The surface this minibinder covered on its target, a DUF2170 family protein from Enterobacterales, was mostly helical and ran out to the C terminus. Phenylalanines, leucines and a valine made a hydrophobic patch, with acidic side chains along one edge and basic and polar ones along another.

Target sequence: MAWTVETLSAALLQSATLDVNIQREADALILTLDDYGDLQLNVLLTSRQIIIETYICPLNEIKHQDAFNAFLLRNQKLLPLSSVGISPVGGEEYYVAFGALSLNSSIDDILLEITTLAENALDLAELTDDVTQ

Starting binder sequence: DLSEEEEQDEYENNFKPYLEKRGFRYLGIFYIFENIKSARLREEAYQFILAHYKDLESDQREYLKALKDGDFEAAQEIVVRR

Predicted complex (target, then binder):
Amino acid sequence: MAWTVETLSAALLQSATLDVNIQREADALILTLDDYGDLQLNVLLTSRQIIIETYICPLNEIKHQDAFNAFLLRNQKLLPLSSVGISPVGGEEYYVAFGALSLNSSIDDILLEITTLAENALDLAELTDDVTQ
Amino acid sequence: DLSEEEEQDEYENNFKPYLEKRGFRYLGIFYIFENIKSARLREEAYQFILAHYKDLESDQREYLKALKDGDFEAAQEIVVRR
Repeated sequence: MAWTVETLSAALLQSATLDVNIQREADALILTLDDYGDLQLNVLLTSRQIIIETYICPLNEIKHQDAFNAFLLRNQKLLPLSSVGISPVGGEEYYVAFGALSLNSSIDDILLEITTLAENALDLAELTDDVTQ
Repeated sequence: DLSEEEEQDEYENNFKPYLEKRGFRYLGIFYIFENIKSARLREEAYQFILAHYKDLESDQREYLKALKDGDFEAAQEIVVRR
């Protein structure tokens, strides 16, 4: 089944396991997860995949960026179902946690990705806030 | 590179407080051990984590042992195979 913004939004709202507010865009959903401190996830539907992502912090908040970037590249598989990258936002670079699924993924797989990414993103935020300053 | 005194300060002021206020986090704990070069301080951190987190599973204990011993490849494999 190939998801659309409309069908995915409806399926997410019907889930008993996820308390979410959804803003719809033309090819994206912005999810606010009440149980994760109102964390916002961006869900982008493309021609081949669903990308789910969230921004962690600007790179300039990290004291030793080169070392931390190498650490993430070596060890991000310690975060199940998530990857870490760098993306520009308004002229600044941000760490981004993300995952990608096929457009034919089940709603259960999408829900698992959403909740897992949210947990990993909070863990990453805690790490960047507490120890890499 | 940090001196042993600087490593102790980093542990006491940054790493230990993180451990004290957070639950068991694989990536964060990995980061802490990768950033401690002193075997003495790795042993101190190891003992603290074992005492602080209750009901650790056997693979979590194996993970911590590998980290304490500096075997980061083994530690990563333990988590990946979970």

All structures here were predicted, and every verdict on binding was computed from them rather than measured.

At the start, Leu27, Phe30 and Tyr31 of the binder's second helix lay across the patch, and nearby Glu34 paired with target Arg74. Binder Phe15 and Tyr18, on the first helix, rested against target Val131. Binder Lys21 and the loop residues Arg22 and Arg25 faced the target's acidic edge of Asp123, Glu126 and Asp130. From the binder's fifth helix, Gln76, Val79 and Val80 met the target between Arg74 and Leu78. Each step applied changes chosen by a script to the reference, meaning the best design so far.

The first step combined Arg22→Lys and Tyr31→Ile, and was predicted to underperform the reference by a wide margin. Arg22 had formed salt bridges with target Glu126 and Asp130, while Tyr31 had nestled among target Phe68, Phe71, Leu127, Val131 and Thr132. The new binder could not be placed reliably. Isoleucine may have filled the ring's space poorly, but either change could have been responsible.

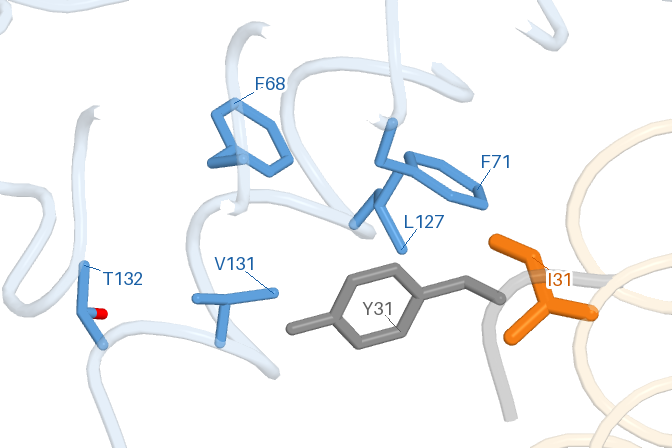
Tyr31→Ile near target Phe68, Phe71 and Val131, with the old side chain in gray, the new one in orange and target residues in blue. These views use one predicted model apiece and draw its polar contacts as dashes; some don't hold up in repeat predictions, and the text doesn't count them.

With His52→Tyr and Gln76→Arg, the predicted association with the target seemed to hold, and the reference stayed. Position 52, in the third helix, made no lasting contact with either side chain. Arg76 kept glutamine's hydrogen bond to target Asn75 but lost the one to the backbone of target Arg74, suggesting that this backbone bond was dispensable.

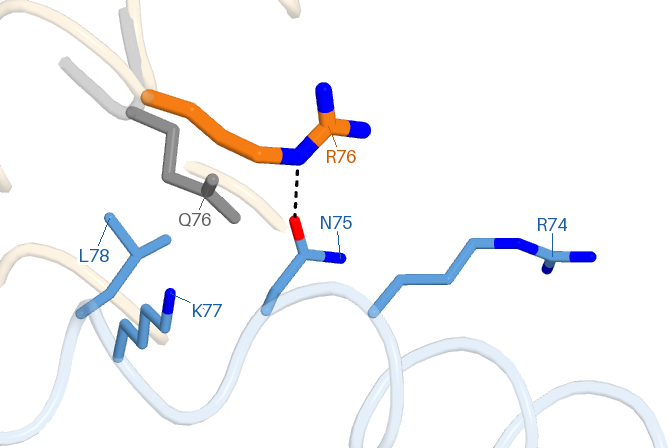
Gln76→Arg beside target Arg74, Asn75, Lys77 and Leu78.

Arg25→Tyr, in the binder's loop, disfavored binding in the model. Tyrosine still leaned on target Asp123, but the salt bridges to that residue and Glu126 were gone. The acidic edge apparently rewarded positive charge here, which a neutral ring could not supply.

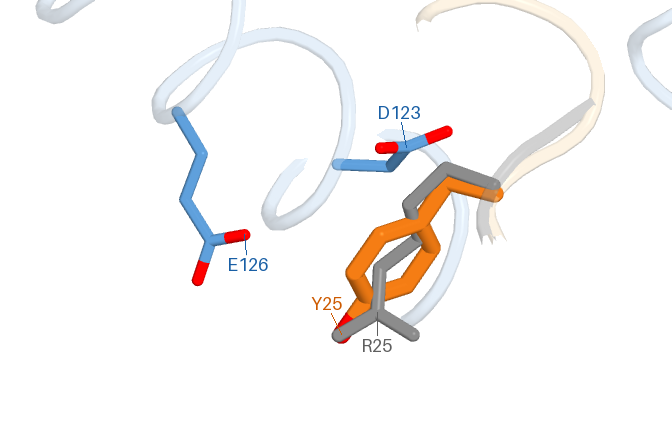
Arg25→Tyr beside target Asp123 and Glu126.

In the presence of Tyr18→His and Tyr31→Val, predicted binding appeared greatly diminished. Tyr18 had lain against target Glu126, Asp130 and Val131, and Tyr31 against the hydrophobic patch. With both replaced by smaller side chains, no dependable arrangement of the complex emerged. Lost packing was a plausible cause, though the two changes could not be separated.

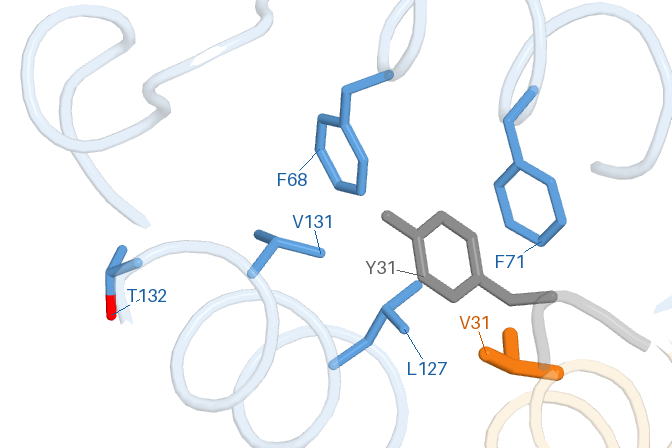
Tyr31→Val among target Phe68, Phe71, Leu127, Val131 and Thr132.

After Glu10→His and Asn14→His, modelled binding moved downward relative to the reference. Both positions sat on the first helix at the fringe of the interface. Before and after, position 10 only grazed target Val131, and position 14 that valine and Asp130, so the contacts did not explain the decline.

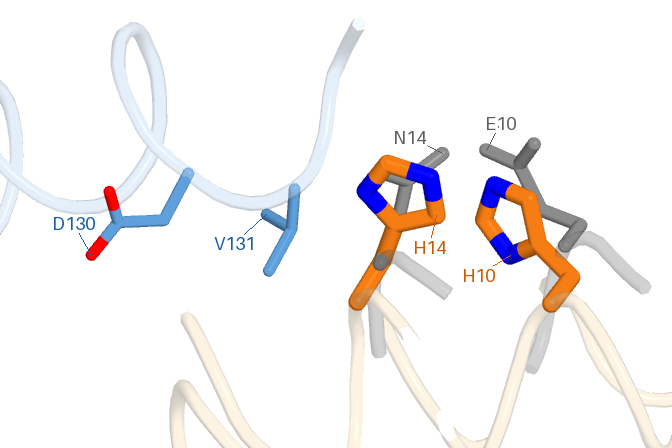
Asn14→His and Glu10→His near target Asp130 and Val131.

The binder was next altered by Tyr31→Leu and Val80→Ile, and its predicted grip loosened. Ile80 touched target Lys77 as valine had. Leu31 retained target Phe71, Leu127 and Val131 but no longer reached Phe68 or Thr132, and binder Glu34 lost its contacts with target Phe71 and Arg74. The pattern pointed toward position 31, where hydrophobicity without a ring's reach was probably insufficient, although that change was not isolated.

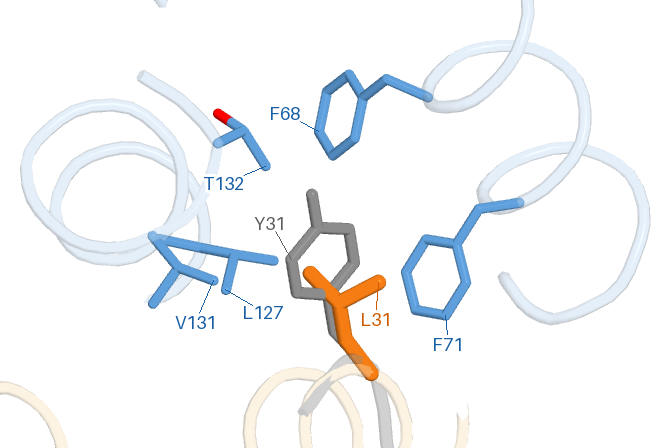
Tyr31→Leu among target Phe68, Phe71, Leu127, Val131 and Thr132.

The pair Asn14→Lys and Glu34→Gln outperformed the reference in the prediction, and both were carried forward. The longer Lys14 packed against target Val131 and hydrogen-bonded to the backbone there and at Gln133. Gln34 stayed on target Phe71 but gave up the salt bridge to Arg74. Elsewhere, the backbone of binder Leu27 and Gly28 gained hydrogen bonds to target Asp123, while binder Lys21 and Arg25 lost their bridges to target Asp130 and Asp123, respectively. Reaching the target's tail may have helped, but the gain belonged to the pair.

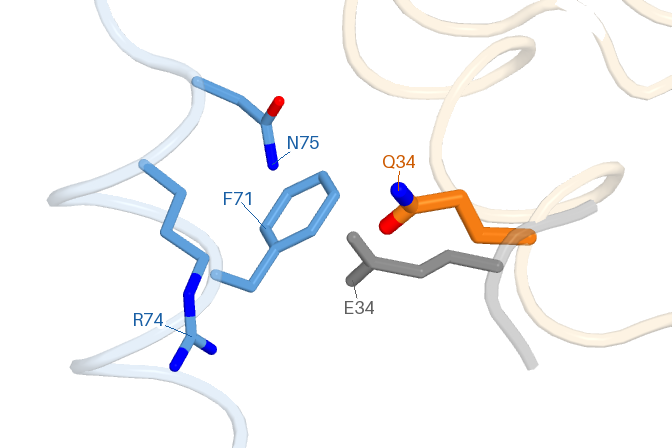
Glu34→Gln beside target Phe71, Arg74 and Asn75.

With Arg25→His, the computed association seemed to deteriorate sharply. Histidine touched target Glu119 and Asp123 but did not replace arginine's salt bridge to Glu126, and binder Arg22 lost its bridge to target Asp130. Being short and mostly uncharged, histidine probably shared tyrosine's weakness at this position.

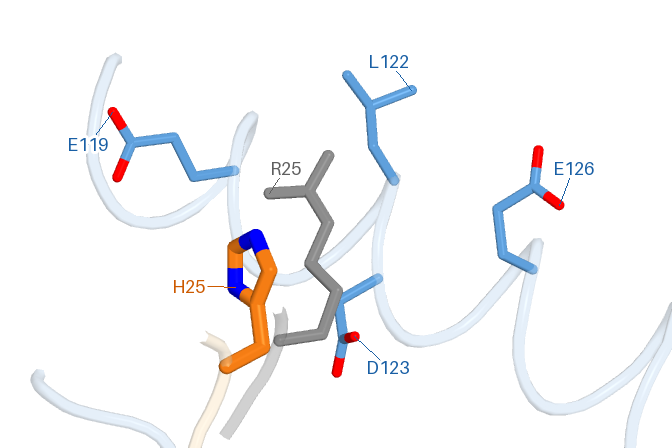
Arg25→His near target Glu119, Leu122, Asp123 and Glu126.

Arg22→Tyr, in the same loop, favored predicted binding and joined the reference. Arginine had rested on target Glu126 and paired with Asp130; tyrosine lay against both and hydrogen-bonded to Asp130. The salt bridges from binder Lys21 to target Asp130 and from binder Arg25 to target Asp123 also returned. A neutral ring may have added packing while leaving the acids free for its charged neighbors.

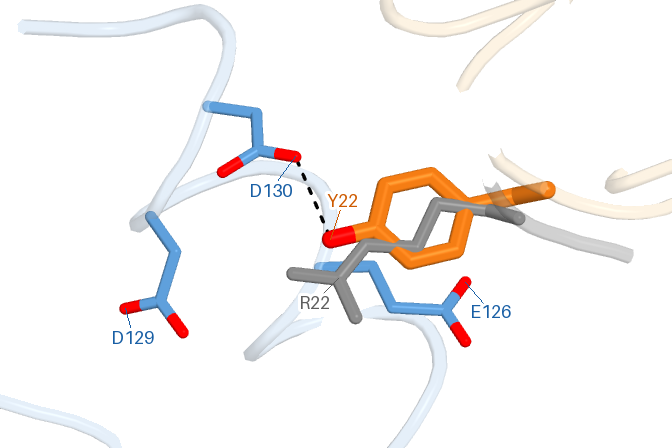
Arg22→Tyr beside target Glu126, Asp129 and Asp130.

In the presence of Arg25→Lys and Tyr63→Thr, modelled binding appeared essentially unaffected, and neither was kept. Lysine preserved the bridges to target Asp123 and Glu126, supporting the idea that charge was what mattered at position 25. Binder Tyr63, on the fourth helix, had only brushed target Leu78, and threonine made no steady contact.

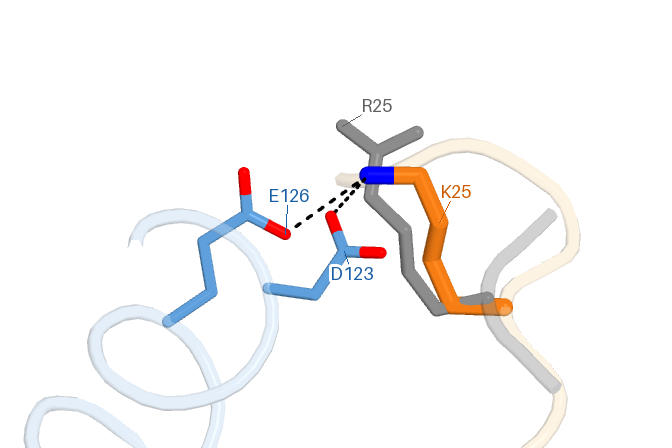
Arg25→Lys beside target Asp123 and Glu126.

After Tyr31→Phe, computed binding moved neither up nor down appreciably, so tyrosine stayed. Phenylalanine reached the same target residues, including Phe68 and Thr132, which leucine had missed. The ring therefore seemed to do the work, with little help from the hydroxyl.

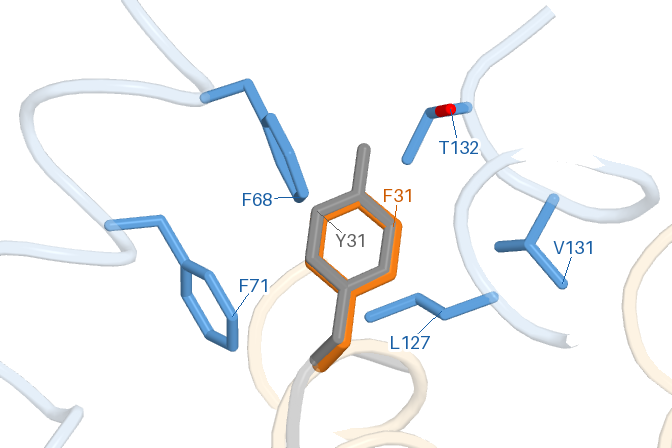
Tyr31→Phe among target Phe68, Phe71, Leu127, Val131 and Thr132.

The binder was then altered by Lys21→Phe, which loosened its modelled grip. Lysine, at the end of the first helix, had paired with target Asp130, whereas phenylalanine found no stable partner. Binder Arg25 also lost its bridge to target Asp123. New backbone hydrogen bonds to that aspartate apparently did not make up for the lost charge pairs.

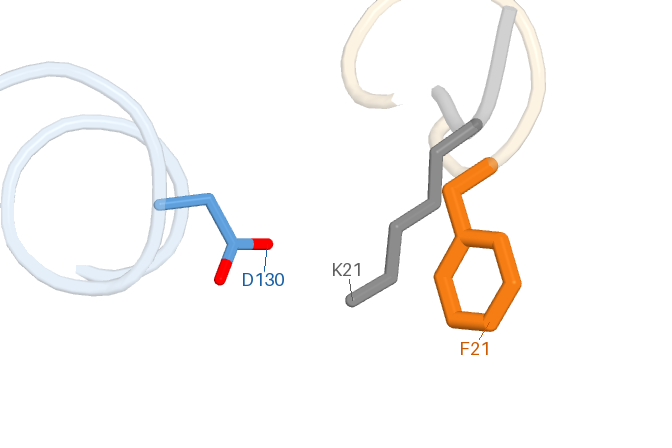
Lys21→Phe near target Asp130.

Gln76→Ile roughly matched the reference in the prediction and was not adopted at this step. Isoleucine gave up the hydrogen bonds to target Arg74 and Asn75, stayed against Leu78 and added contact with Lys77. Nonpolar packing seemed a fair exchange for polar bonds on this edge.

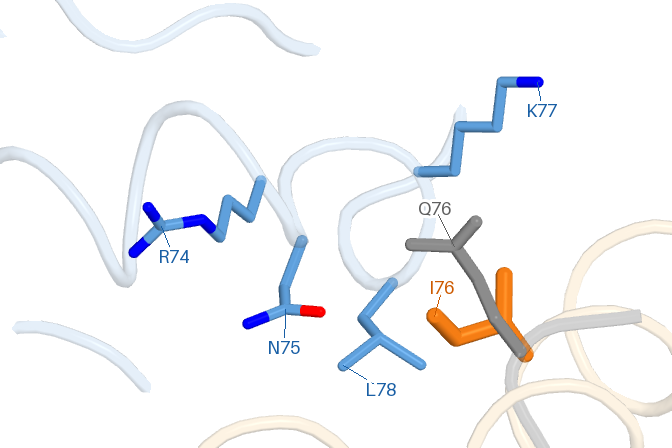
Gln76→Ile beside target Arg74, Asn75, Lys77 and Leu78.

With Tyr22→Leu and Tyr63→Gln, the predicted association deteriorated severely. Neither new side chain held on to the target, so the packing and hydrogen bond of Tyr22 at target Asp130 disappeared. Binder Lys14 also let go of target Gln133, and binder Leu27 of target Leu124. Since position 63 had earlier tolerated threonine, position 22 was the likelier cause.

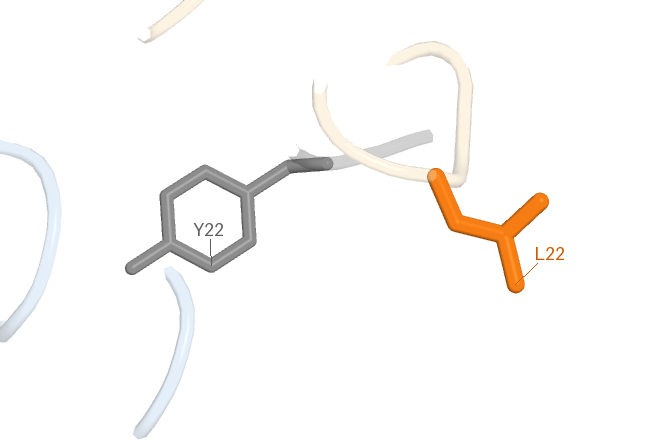
Tyr22→Leu, with the old binder laid onto the new pose and no target residue close enough to draw.

Tyr18→Met, in the first helix, strongly disfavored computed binding. The ring had spanned target Glu126, Leu127 and Val131, while methionine touched only Asp130. Binder Lys14 and Phe15 lost contacts at the target's C-terminal end, and binder Lys21 and Tyr22 picked up target Asp129. This looked like a slip along the target helix, as though the rigid ring had kept the binder in register.

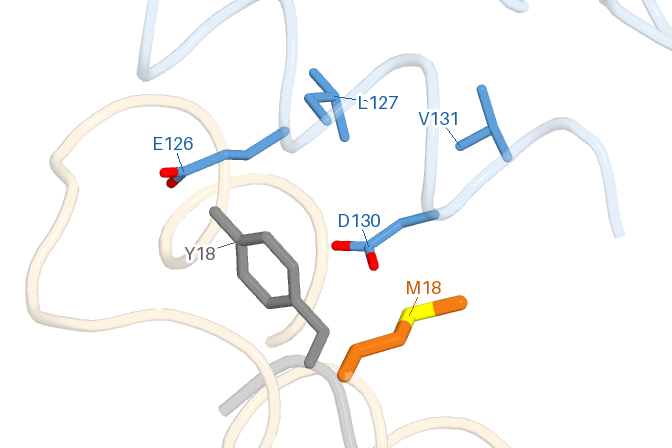
Tyr18→Met beside target Glu126, Leu127, Asp130 and Val131.

In the presence of Lys14→Asn and Tyr22→Arg, both returns to starting residues, predicted binding appeared much diminished. Asn14 lost the hydrogen bond to the backbone of target Gln133, though it also removed a positive charge close to target Lys63. Arg22 formed salt bridges with target Glu126 and Asp130 in place of tyrosine's packing and hydrogen bond at Asp130. Those charge pairs evidently did not compensate for the combined losses.

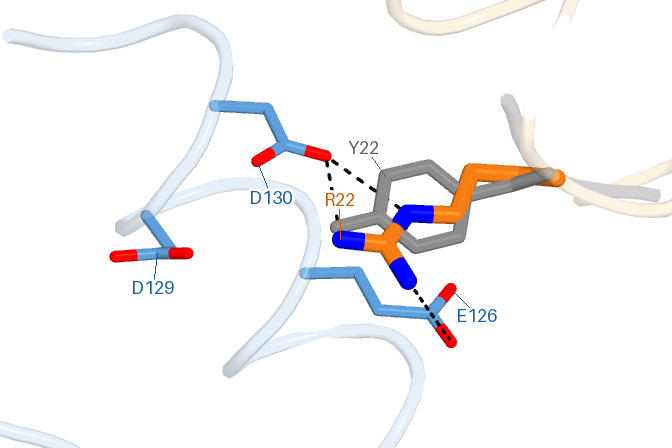
Tyr22→Arg beside target Glu126, Asp129 and Asp130.

After Gln76→Arg on its own, modelled binding stayed about level, and the reference was unchanged. Arginine again kept the hydrogen bond to target Asn75, while losing the contacts with Leu78 and the Arg74 backbone. The position seemed tolerant, even of a positive charge near the target's basic residues.

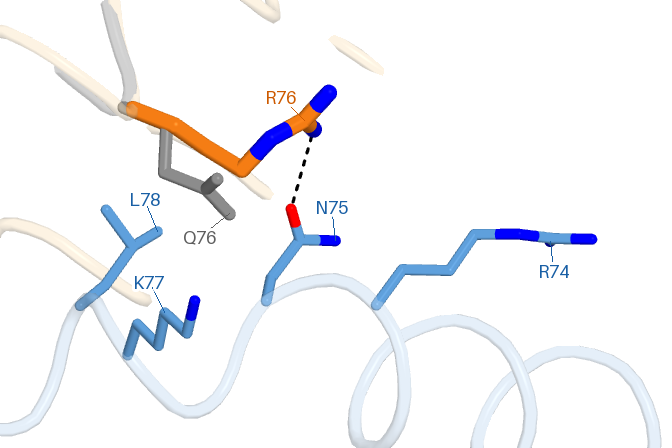
Gln76→Arg near target Arg74, Asn75, Lys77 and Leu78.

The binder was altered by Arg25→Lys and Leu27→Arg, and its predicted grip loosened drastically, leaving no trustworthy placement on the target. Leu27 had sat among target Phe71, Leu78, Leu79, Leu124 and Leu127. Because Lys25 had earlier preserved the salt bridges, the probable cause was the cost of burying arginine's charge in that hydrophobic cluster.

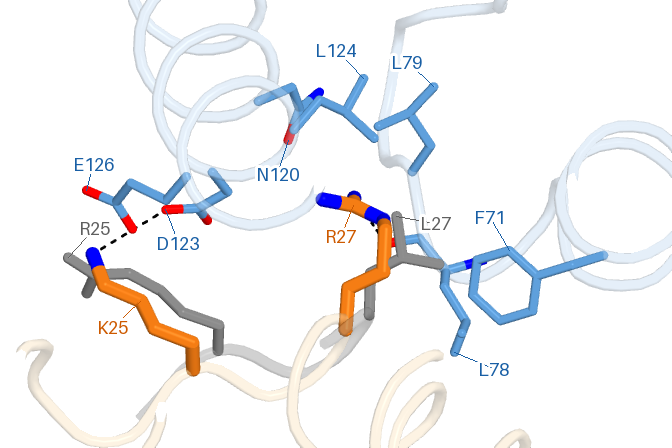
Leu27→Arg and Arg25→Lys near target Phe71, Leu78, Leu79, Asp123, Leu124 and Glu126.

Phe30→Met together with Gln76→Ile was predicted to outperform the reference, and both were kept. Met30 retained target Phe71 and Leu78 but left Asn75, while Ile76 traded glutamine's hydrogen bonds for packing against Asn75 and stayed on Leu78. Target Asn75 also gained contact with binder Leu27 and a hydrogen bond from binder Gln34. Ile76 alone had been neutral, so the gain appeared to need Met30, by itself or in combination. Its flexible chain may have let the neighbors settle around the asparagine.

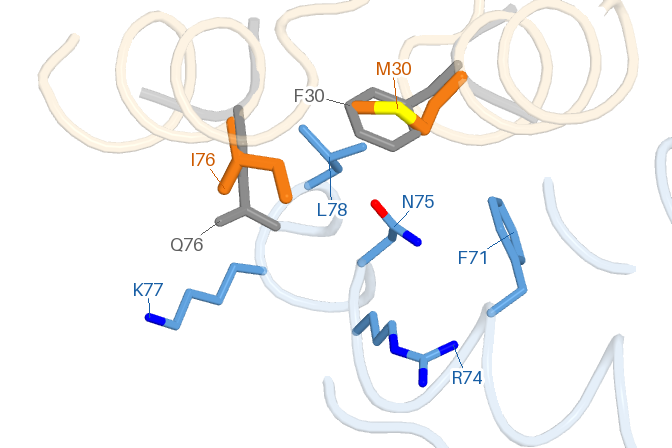
Gln76→Ile and Phe30→Met near target Phe71, Asn75 and Leu78.

That design was the best overall, and its predicted binding was far better than the start's, with a confidently modelled interface. It carried Asn14→Lys, Arg22→Tyr, Phe30→Met, Glu34→Gln and Gln76→Ile.

Final binder sequence: DLSEEEEQDEYENKFKPYLEKYGFRYLGIMYIFQNIKSARLREEAYQFILAHYKDLESDQREYLKALKDGDFEAAIEIVVRR

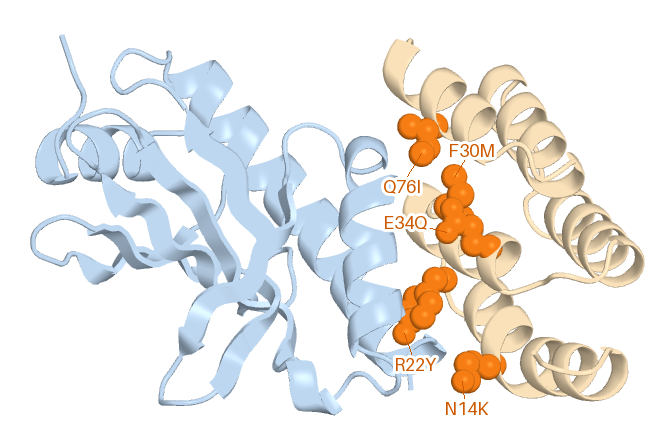
The whole final complex, with the target in pale blue, the binder in pale orange and side chains that differ from the start as orange spheres.

Over this target's hydrophobic patch, the predictions favored leucine at binder position 27 and an aromatic ring, tyrosine or phenylalanine, at 31. Beside them they favored methionine at 30 in the company of isoleucine at 76, an otherwise permissive position. Along the acidic edge they preferred tyrosines at binder positions 18 and 22, interspersed with positive charges: lysine at 21, and arginine or lysine at 25. Lysine at 14, reaching the target's C-terminal backbone, was favored together with glutamine at 34. They argued against removing the charge at 21 or 25 and against replacing the ring at 18 with a flexible chain. On the less direct evidence of paired changes, they also disfavored a charge at 27, leucine at 22 and smaller aliphatic side chains at 31.